Researcher: The target is methionine aminopeptidase from Bacillaceae, possibly just one domain of it: MQVKIVKLIKGWYHAYKERYIVKMKELGKCPVCHGNGFTSIPSPYAANTFDCHACNGTGLYSEWEKNNE

The starting design is an 80-residue minibinder: SMMLKIRAKILKKREKFYMFMLIMDQPMLNELYKKLKSASKDKKKIKREIRILTMIRMRHMKMYNKTNMKLVEIYKKLNN

Structure prediction before any mutation:
């Protein structure tokens, strides 16, 4: 019972993530930083920004796509 | 010891994975909030999706923190 609910949630998450990535491809935006070229560290102490390593700070989907190959 | 170094390497990969999940989860969640604001229909469905994604993000945060704490412990032992 609980295993089936966890599977459904994971399935929904992966399906939504895939749709989100397709949308970012259409917009030309890096999915990780939403095209900003920078991200914040998820910390309870402070929000620090840094260049998005997934797209080498460009915010471009094409750069993210290269790093995922 | 070699065993601690191997464990730290595995935990570093796991910590990095959860960090990237958290970073990406946020814009995905922001997209749902934007969808909710502009929705004329299906607001209950969108609110449910926001709750689910928030719960997933909270789990990713818990796993990130747990993994980080294990790494801190290992590095203390390696500096001994």
């Amino acid at each position: 019972m609980q295993v089936k609910i966890v599977k459904l949630i994971k399935g929904w998450y992966h399906a939504y993530k895939e749709r989100y990535i397709v949308k970012m491809k259409e917009l030309g935006k890096c999915p990780v930083c939403h095209g900003n070229g920078f991200t914040s560290i998820p910390s309870p102490y402070a929000a620090n920004t840094f260049d998005c390593h997934a797209c080498n700070g460009t915010g471009l989907y094409s750069e993210w796509e290269k790093n995922n190959e | 010891s070699m065993m601690l170094k191997i464990r730290a390497k595995i935990l570093k990969k796991r910590e990095k994975f959860y960090m990237f999940m958290l970073i990406m989860d946020q814009p995905m969640l922001n997209e749902l909030y934007k969808k909710l604001k502009s929705a004329s229909k299906d607001k209950k469905k969108i609110k449910r999706e926001i709750r689910i994604l928030t719960m997933i993000r909270m789990r990713h945060m818990k796993m990130y923190n747990k993994t980080n704490m294990k790494l801190v412990e290992i590095y203390k032992k390696l500096n001994n």

How does it sit?

Modeller: Every structure and effect on binding here is a computed estimate, not a measurement. Two binder helices meet the target. On the first, Met28 lies against the target's helical Tyr13, Tyr16, Lys17 and Tyr20, flanked by binder Met24 and Leu32. Binder Asp25 hydrogen-bonds to target Tyr13, and binder Glu31 forms a salt bridge with target Lys23. From the second helix, Glu49, Ile52, Leu53, Ile56 and His60 together cover target Ile9, Trp12 and Tyr13.

Researcher: Each step alters the baseline, the best binder so far. What does M28Q/L53I do?

Modeller: Predicted binding is much weaker. Binder Met28 originally nestles among target tyrosines, and Leu53 against target Trp12 and Tyr13. Glutamine adds polarity and isoleucine branches nearer the backbone, so either substitution might spoil the fit. The variant has no reliable placement, leaving its contacts unknown.

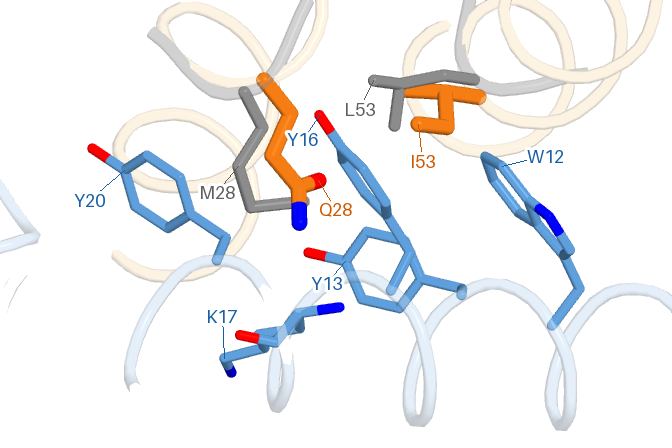
M28Q/L53I overlaid on the baseline pose, with old side chains gray, new ones orange and target residues, including Trp12, Tyr13 and Tyr16, blue. Dashes in these pictures mark polar contacts in a single prediction; some don't hold up in repeat predictions, and the text doesn't count them.

Researcher: And I52W/M61F?

Modeller: It weakens predicted binding. Binder Ile52 rests on target Trp12, while binder Met61 has no steady partner. Tryptophan may be too bulky there, but the pose is uncertain and the substitutions cannot be separated.

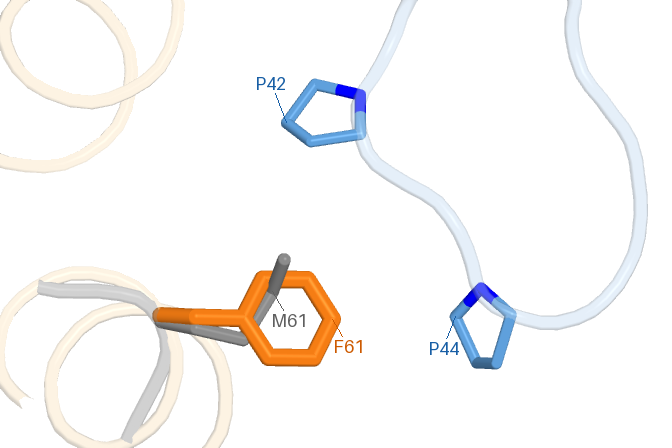
M61F overlaid on the baseline pose near target Pro42 and Pro44.

Researcher: What about L53A/I56L?

Modeller: Binding is predicted to be far weaker. Both original side chains touch target Trp12 and Tyr13. Alanine removes nonpolar surface and leucine redistributes it, possibly leaving those rings poorly covered, though no dependable pose shows this.

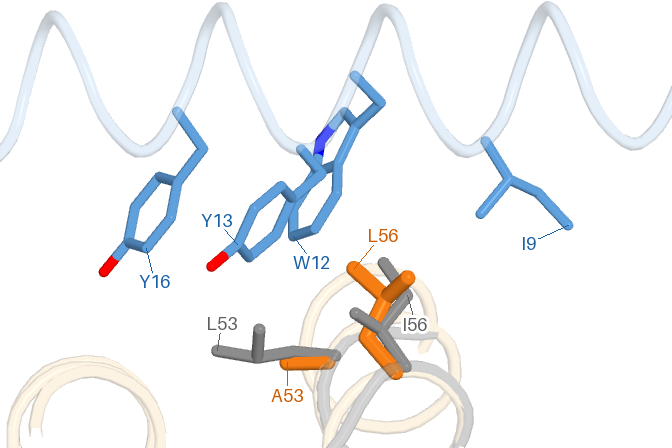
L53A/I56L on the baseline pose beside target Ile9, Trp12 and Tyr13.

Researcher: How does E49K/M55L fare?

Modeller: Modelled binding is much weaker. Binder Glu49 leans on target Trp12, whereas binder Met55 only grazes target Ile9. The charge reversal is a plausible cause, but it is not isolated, and the new arrangement is unresolved.

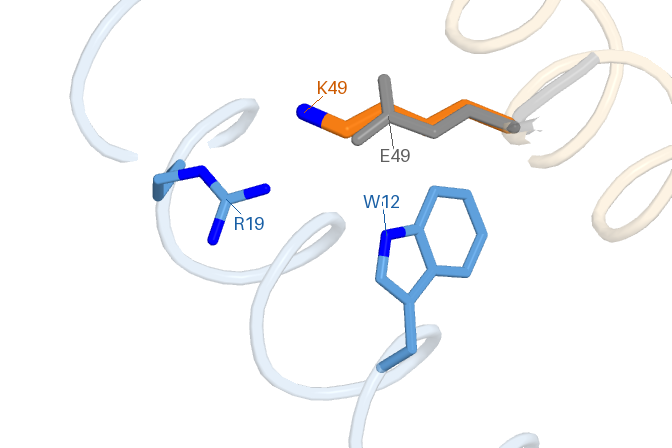
E49K on the baseline pose near target Trp12 and Arg19.

Researcher: What happens with M24I/M28R?

Modeller: The prediction is weaker binding. Binder Met24 normally reaches target Tyr20, Ile21 and Pro31. Isoleucine shortens that reach, and arginine brings charge to binder Met28's largely aromatic surroundings. Either could explain why no clear pose emerges.

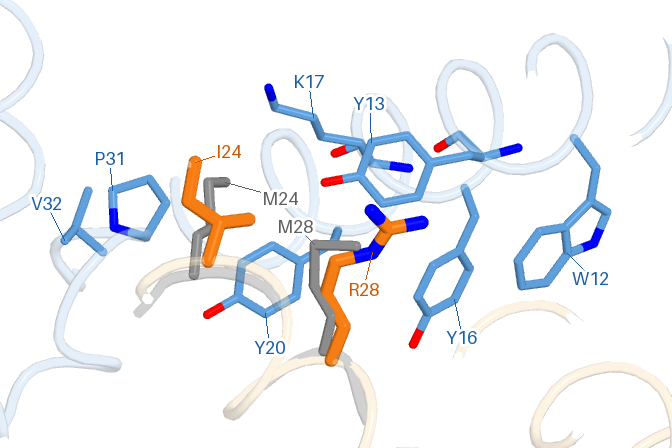
M24I/M28R on the baseline pose with target Tyr13, Tyr16, Tyr20 and Pro31.

Researcher: And I23K/M28R?

Modeller: Predicted binding becomes far weaker. Binder Ile23 ordinarily touches Thr39 on a target strand. Both substitutions exchange nonpolar side chains for positive ones, which may disrupt packing, although the new contacts cannot be established.

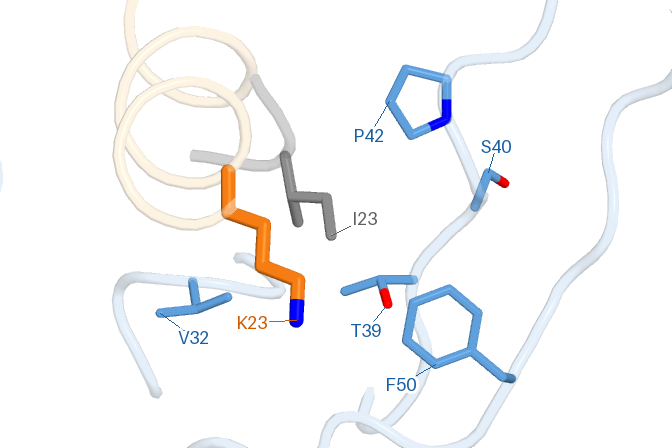
I23K on the baseline pose near target Val32, Thr39 and Pro42.

Researcher: What does E31A/L53A give?

Modeller: Much weaker binding is expected. Alanine cannot reproduce binder Glu31's salt bridge to target Lys23 or side-chain hydrogen bonding to target His34, and it offers the aromatic rings less than binder Leu53 does. With no trustworthy pose, which loss matters more is unclear.

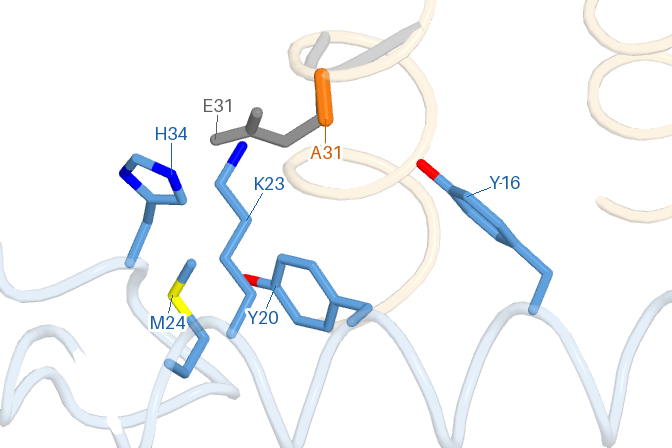
E31A on the baseline pose beside target Tyr20, Lys23 and His34.

Researcher: How about M24I/L32Y?

Modeller: Computed binding is weaker. Binder Leu32 sits against target Tyr16, where a larger ring might crowd, while isoleucine may fit less well by target Tyr20 than flexible methionine. The variant's placement is too uncertain to tell.

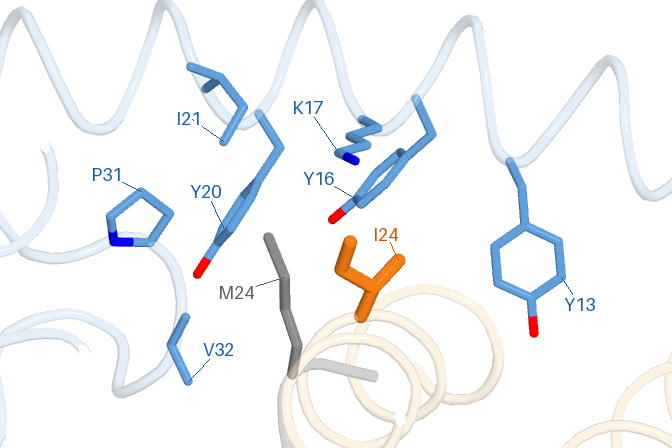
M24I with target Tyr20, Ile21, Pro31 and Val32.

Researcher: And I23M/R59K?

Modeller: This step weakens predicted binding. Binder Ile23 contacts target Thr39, and binder Arg59 has no consistent contact. Both substitutions are chemically mild, and without a settled pose the contacts do not explain the result.

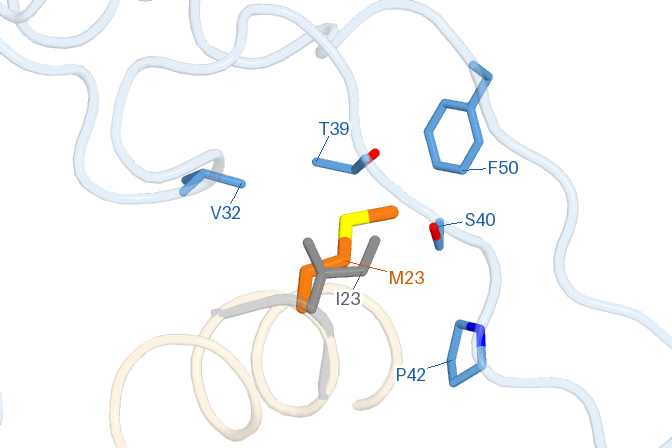
I23M on the baseline pose near target Val32, Thr39 and Pro42.

Researcher: What comes of M28I/E49F?

Modeller: Binding is far weaker in the prediction. Isoleucine may lack binder Met28's reach among the target tyrosines, and phenylalanine replaces a flexible acid beside target Trp12. The pose is unresolved, but hydrophobicity alone seems insufficient.

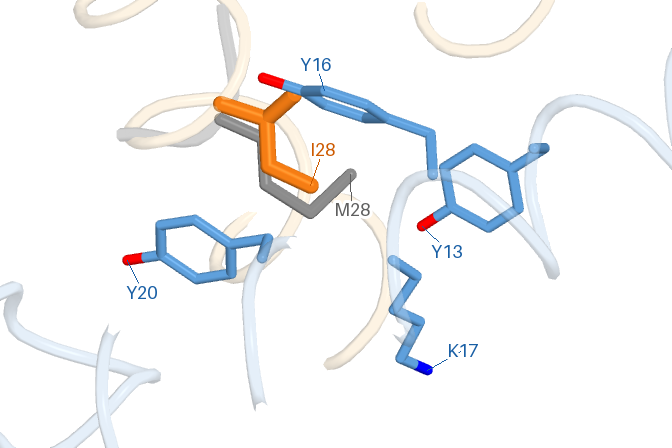
M28I on the baseline pose among target Tyr13, Tyr16, Lys17 and Tyr20.

Researcher: What about L32G/L53V?

Modeller: Predicted binding comes out weaker. The two binder leucines together cover target Trp12, Tyr13 and Tyr16. Their replacements are smaller and less favorable in helices, so packing or helix stability may suffer. No firm pose distinguishes these possibilities.

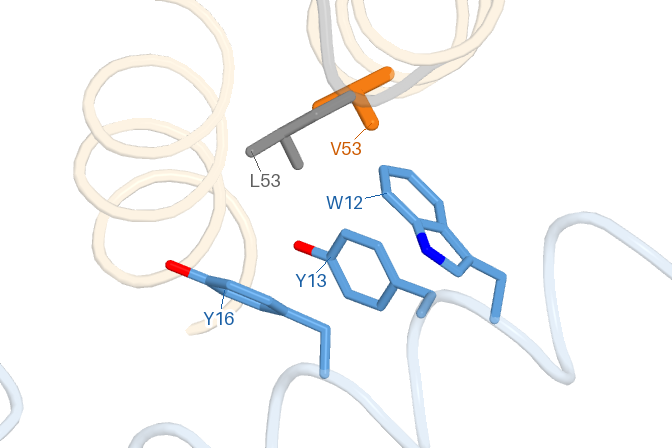
L53V beside target Trp12, Tyr13 and Tyr16.

Researcher: And L53K/H60F?

Modeller: Modelled binding weakens sharply. Binder Leu53 and His60 both touch target Tyr13. Burying lysine's charge could be costly, and phenylalanine lacks histidine's polar atoms, but the variant cannot be placed reliably.

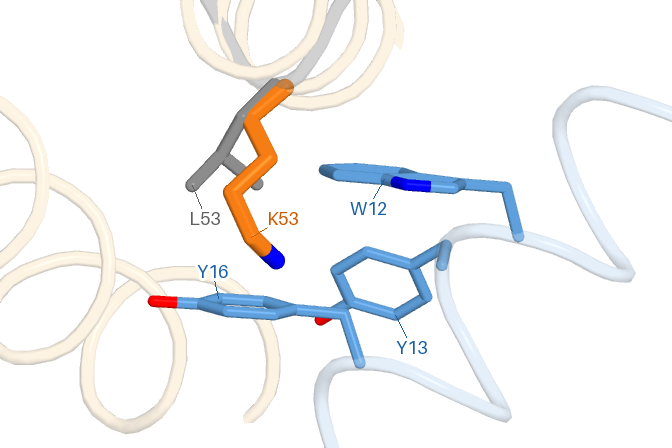
L53K on the baseline pose beside target Trp12, Tyr13 and Tyr16.

Researcher: How does I23D/I52M fare?

Modeller: Predicted binding is stronger, and this replaces the starting design as the baseline. Binder Asp23 touches target Val32 instead of Thr39. Binder Met52 keeps the contact with target Trp12 and adds Ile9, perhaps because its flexible chain can span both. Elsewhere, binder Leu32 reaches target Trp12, while binder Arg59 approaches target Lys10, a potentially repulsive pairing. Broader packing may outweigh that cost, though neither substitution can take sole credit.

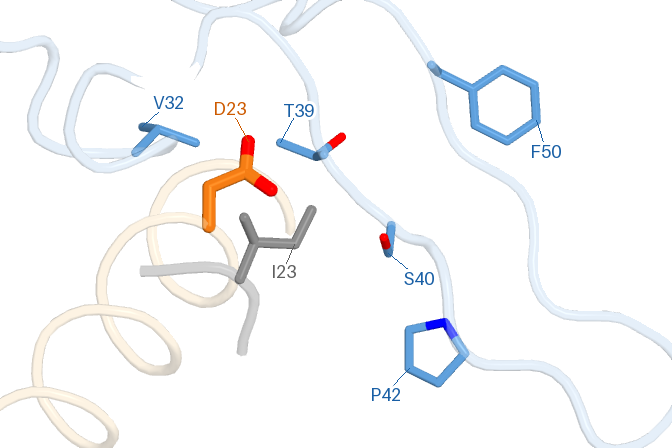
I23D with target Val32, Thr39 and Pro42.

Researcher: What does K34I/L53Y do to that baseline?

Modeller: It makes predicted binding much weaker, so the baseline stays. Binder Lys34 has no stable target contact, while Leu53 fits against target Trp12 and Tyr13. Tyrosine may be too large there, a tentative reading given the paired substitution and uncertain pose.

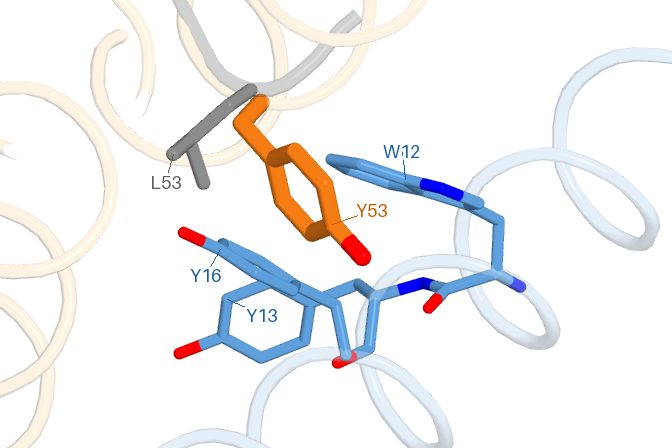
L53Y on the baseline pose beside target Trp12, Tyr13 and Tyr16.

Researcher: And F20M/M55F?

Modeller: Stronger binding is predicted, and both substitutions carry forward. Binder Phe20 lies on target Trp64, whereas its replacement only brushes target Val32 and Ala54. Binder Phe55 turns a glancing contact with target Ile9 into packing against Val6 and Ile9, where a broad ring plausibly suits the nonpolar surface. Binder Asp23, Met24 and Pro27 gain contacts with target Thr39, Val32 and His34 respectively, while binder Ile56 loses target Trp12. The benefit could come from either site.

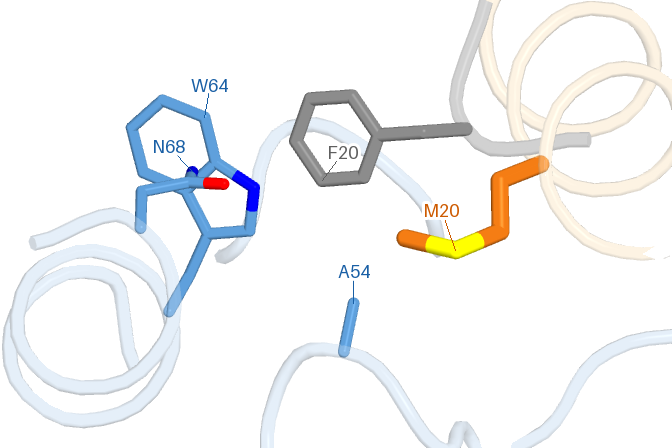
F20M with target Ala54, Trp64 and Asn68.

Researcher: What happens with P27K/K34A?

Modeller: Computed binding is stronger, so both join the baseline. Binder Pro27 touches target Tyr20 and His34, while Lys27 lies along the target loop at Cys33 and His34. Binder position 34 has no steady contact before or after. Removing proline and adding alanine may both favor the helix. Binder Asp25 gains packing against target Tyr13, as does binder Glu31 against target His34. However, the backbone hydrogen bond between binder Met28 and target Tyr16 disappears, along with binder Leu32's contact with target Trp12.

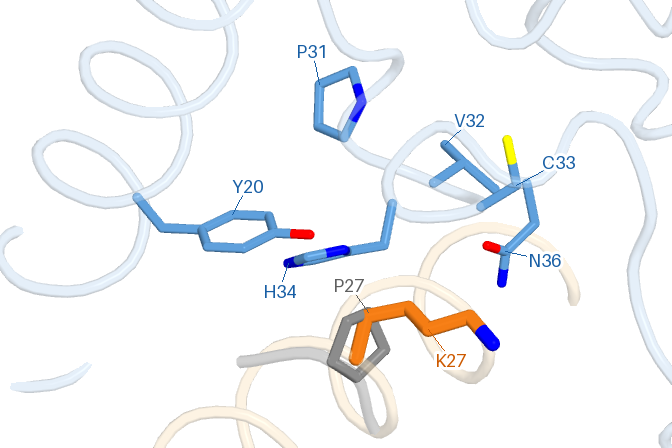
P27K with target Tyr20, Cys33 and His34.

Researcher: Which design is best overall?

Modeller: The one carrying F20M/I23D/P27K/K34A/I52M/M55F, with a confidently modelled interface and far stronger predicted binding than the start: SMMLKIRAKILKKREKFYMMMLDMDQKMLNELYAKLKSASKDKKKIKREIRMLTFIRMRHMKMYNKTNMKLVEIYKKLNN

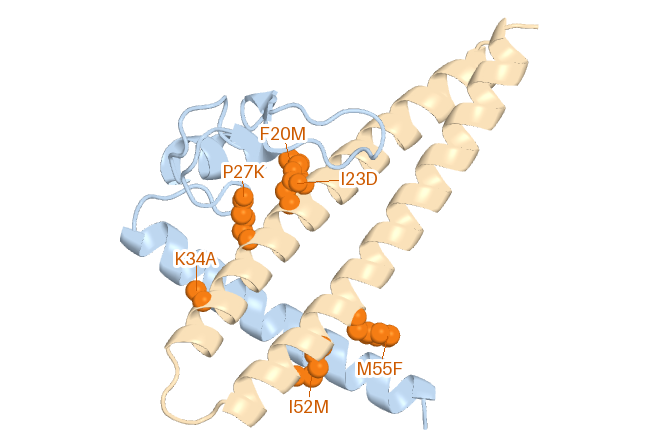
The final complex, with the target pale blue, the binder pale orange and side chains that differ from the start as orange spheres.

Researcher: What does this target want from a binder?

Modeller: The predictions favor close nonpolar packing over target Trp12, Tyr13, Tyr16 and Tyr20. The binder supplies it through flexible Met24 and Met28 and aliphatic Leu32, Leu53 and Ile56, bordered by Glu49 and His60. Binder Met52 and aromatic Phe55 extend coverage toward target Ile9 and Val6. For polar contacts, the favored designs keep acidic Asp25 for target Tyr13 and Glu31 for target Lys23 and His34. The best also meets the target's loops with Met20 and with Lys27 in place of a helical proline.

The predictions discourage disturbing binder Met28 or Leu53, since every pair altering either weakens modelled binding, whether the replacement is smaller, larger, differently branched or charged. Pairs altering binder Met24, Leu32 or Glu49 also fare poorly. Because substitutions always come in pairs, these preferences for individual positions remain inferences.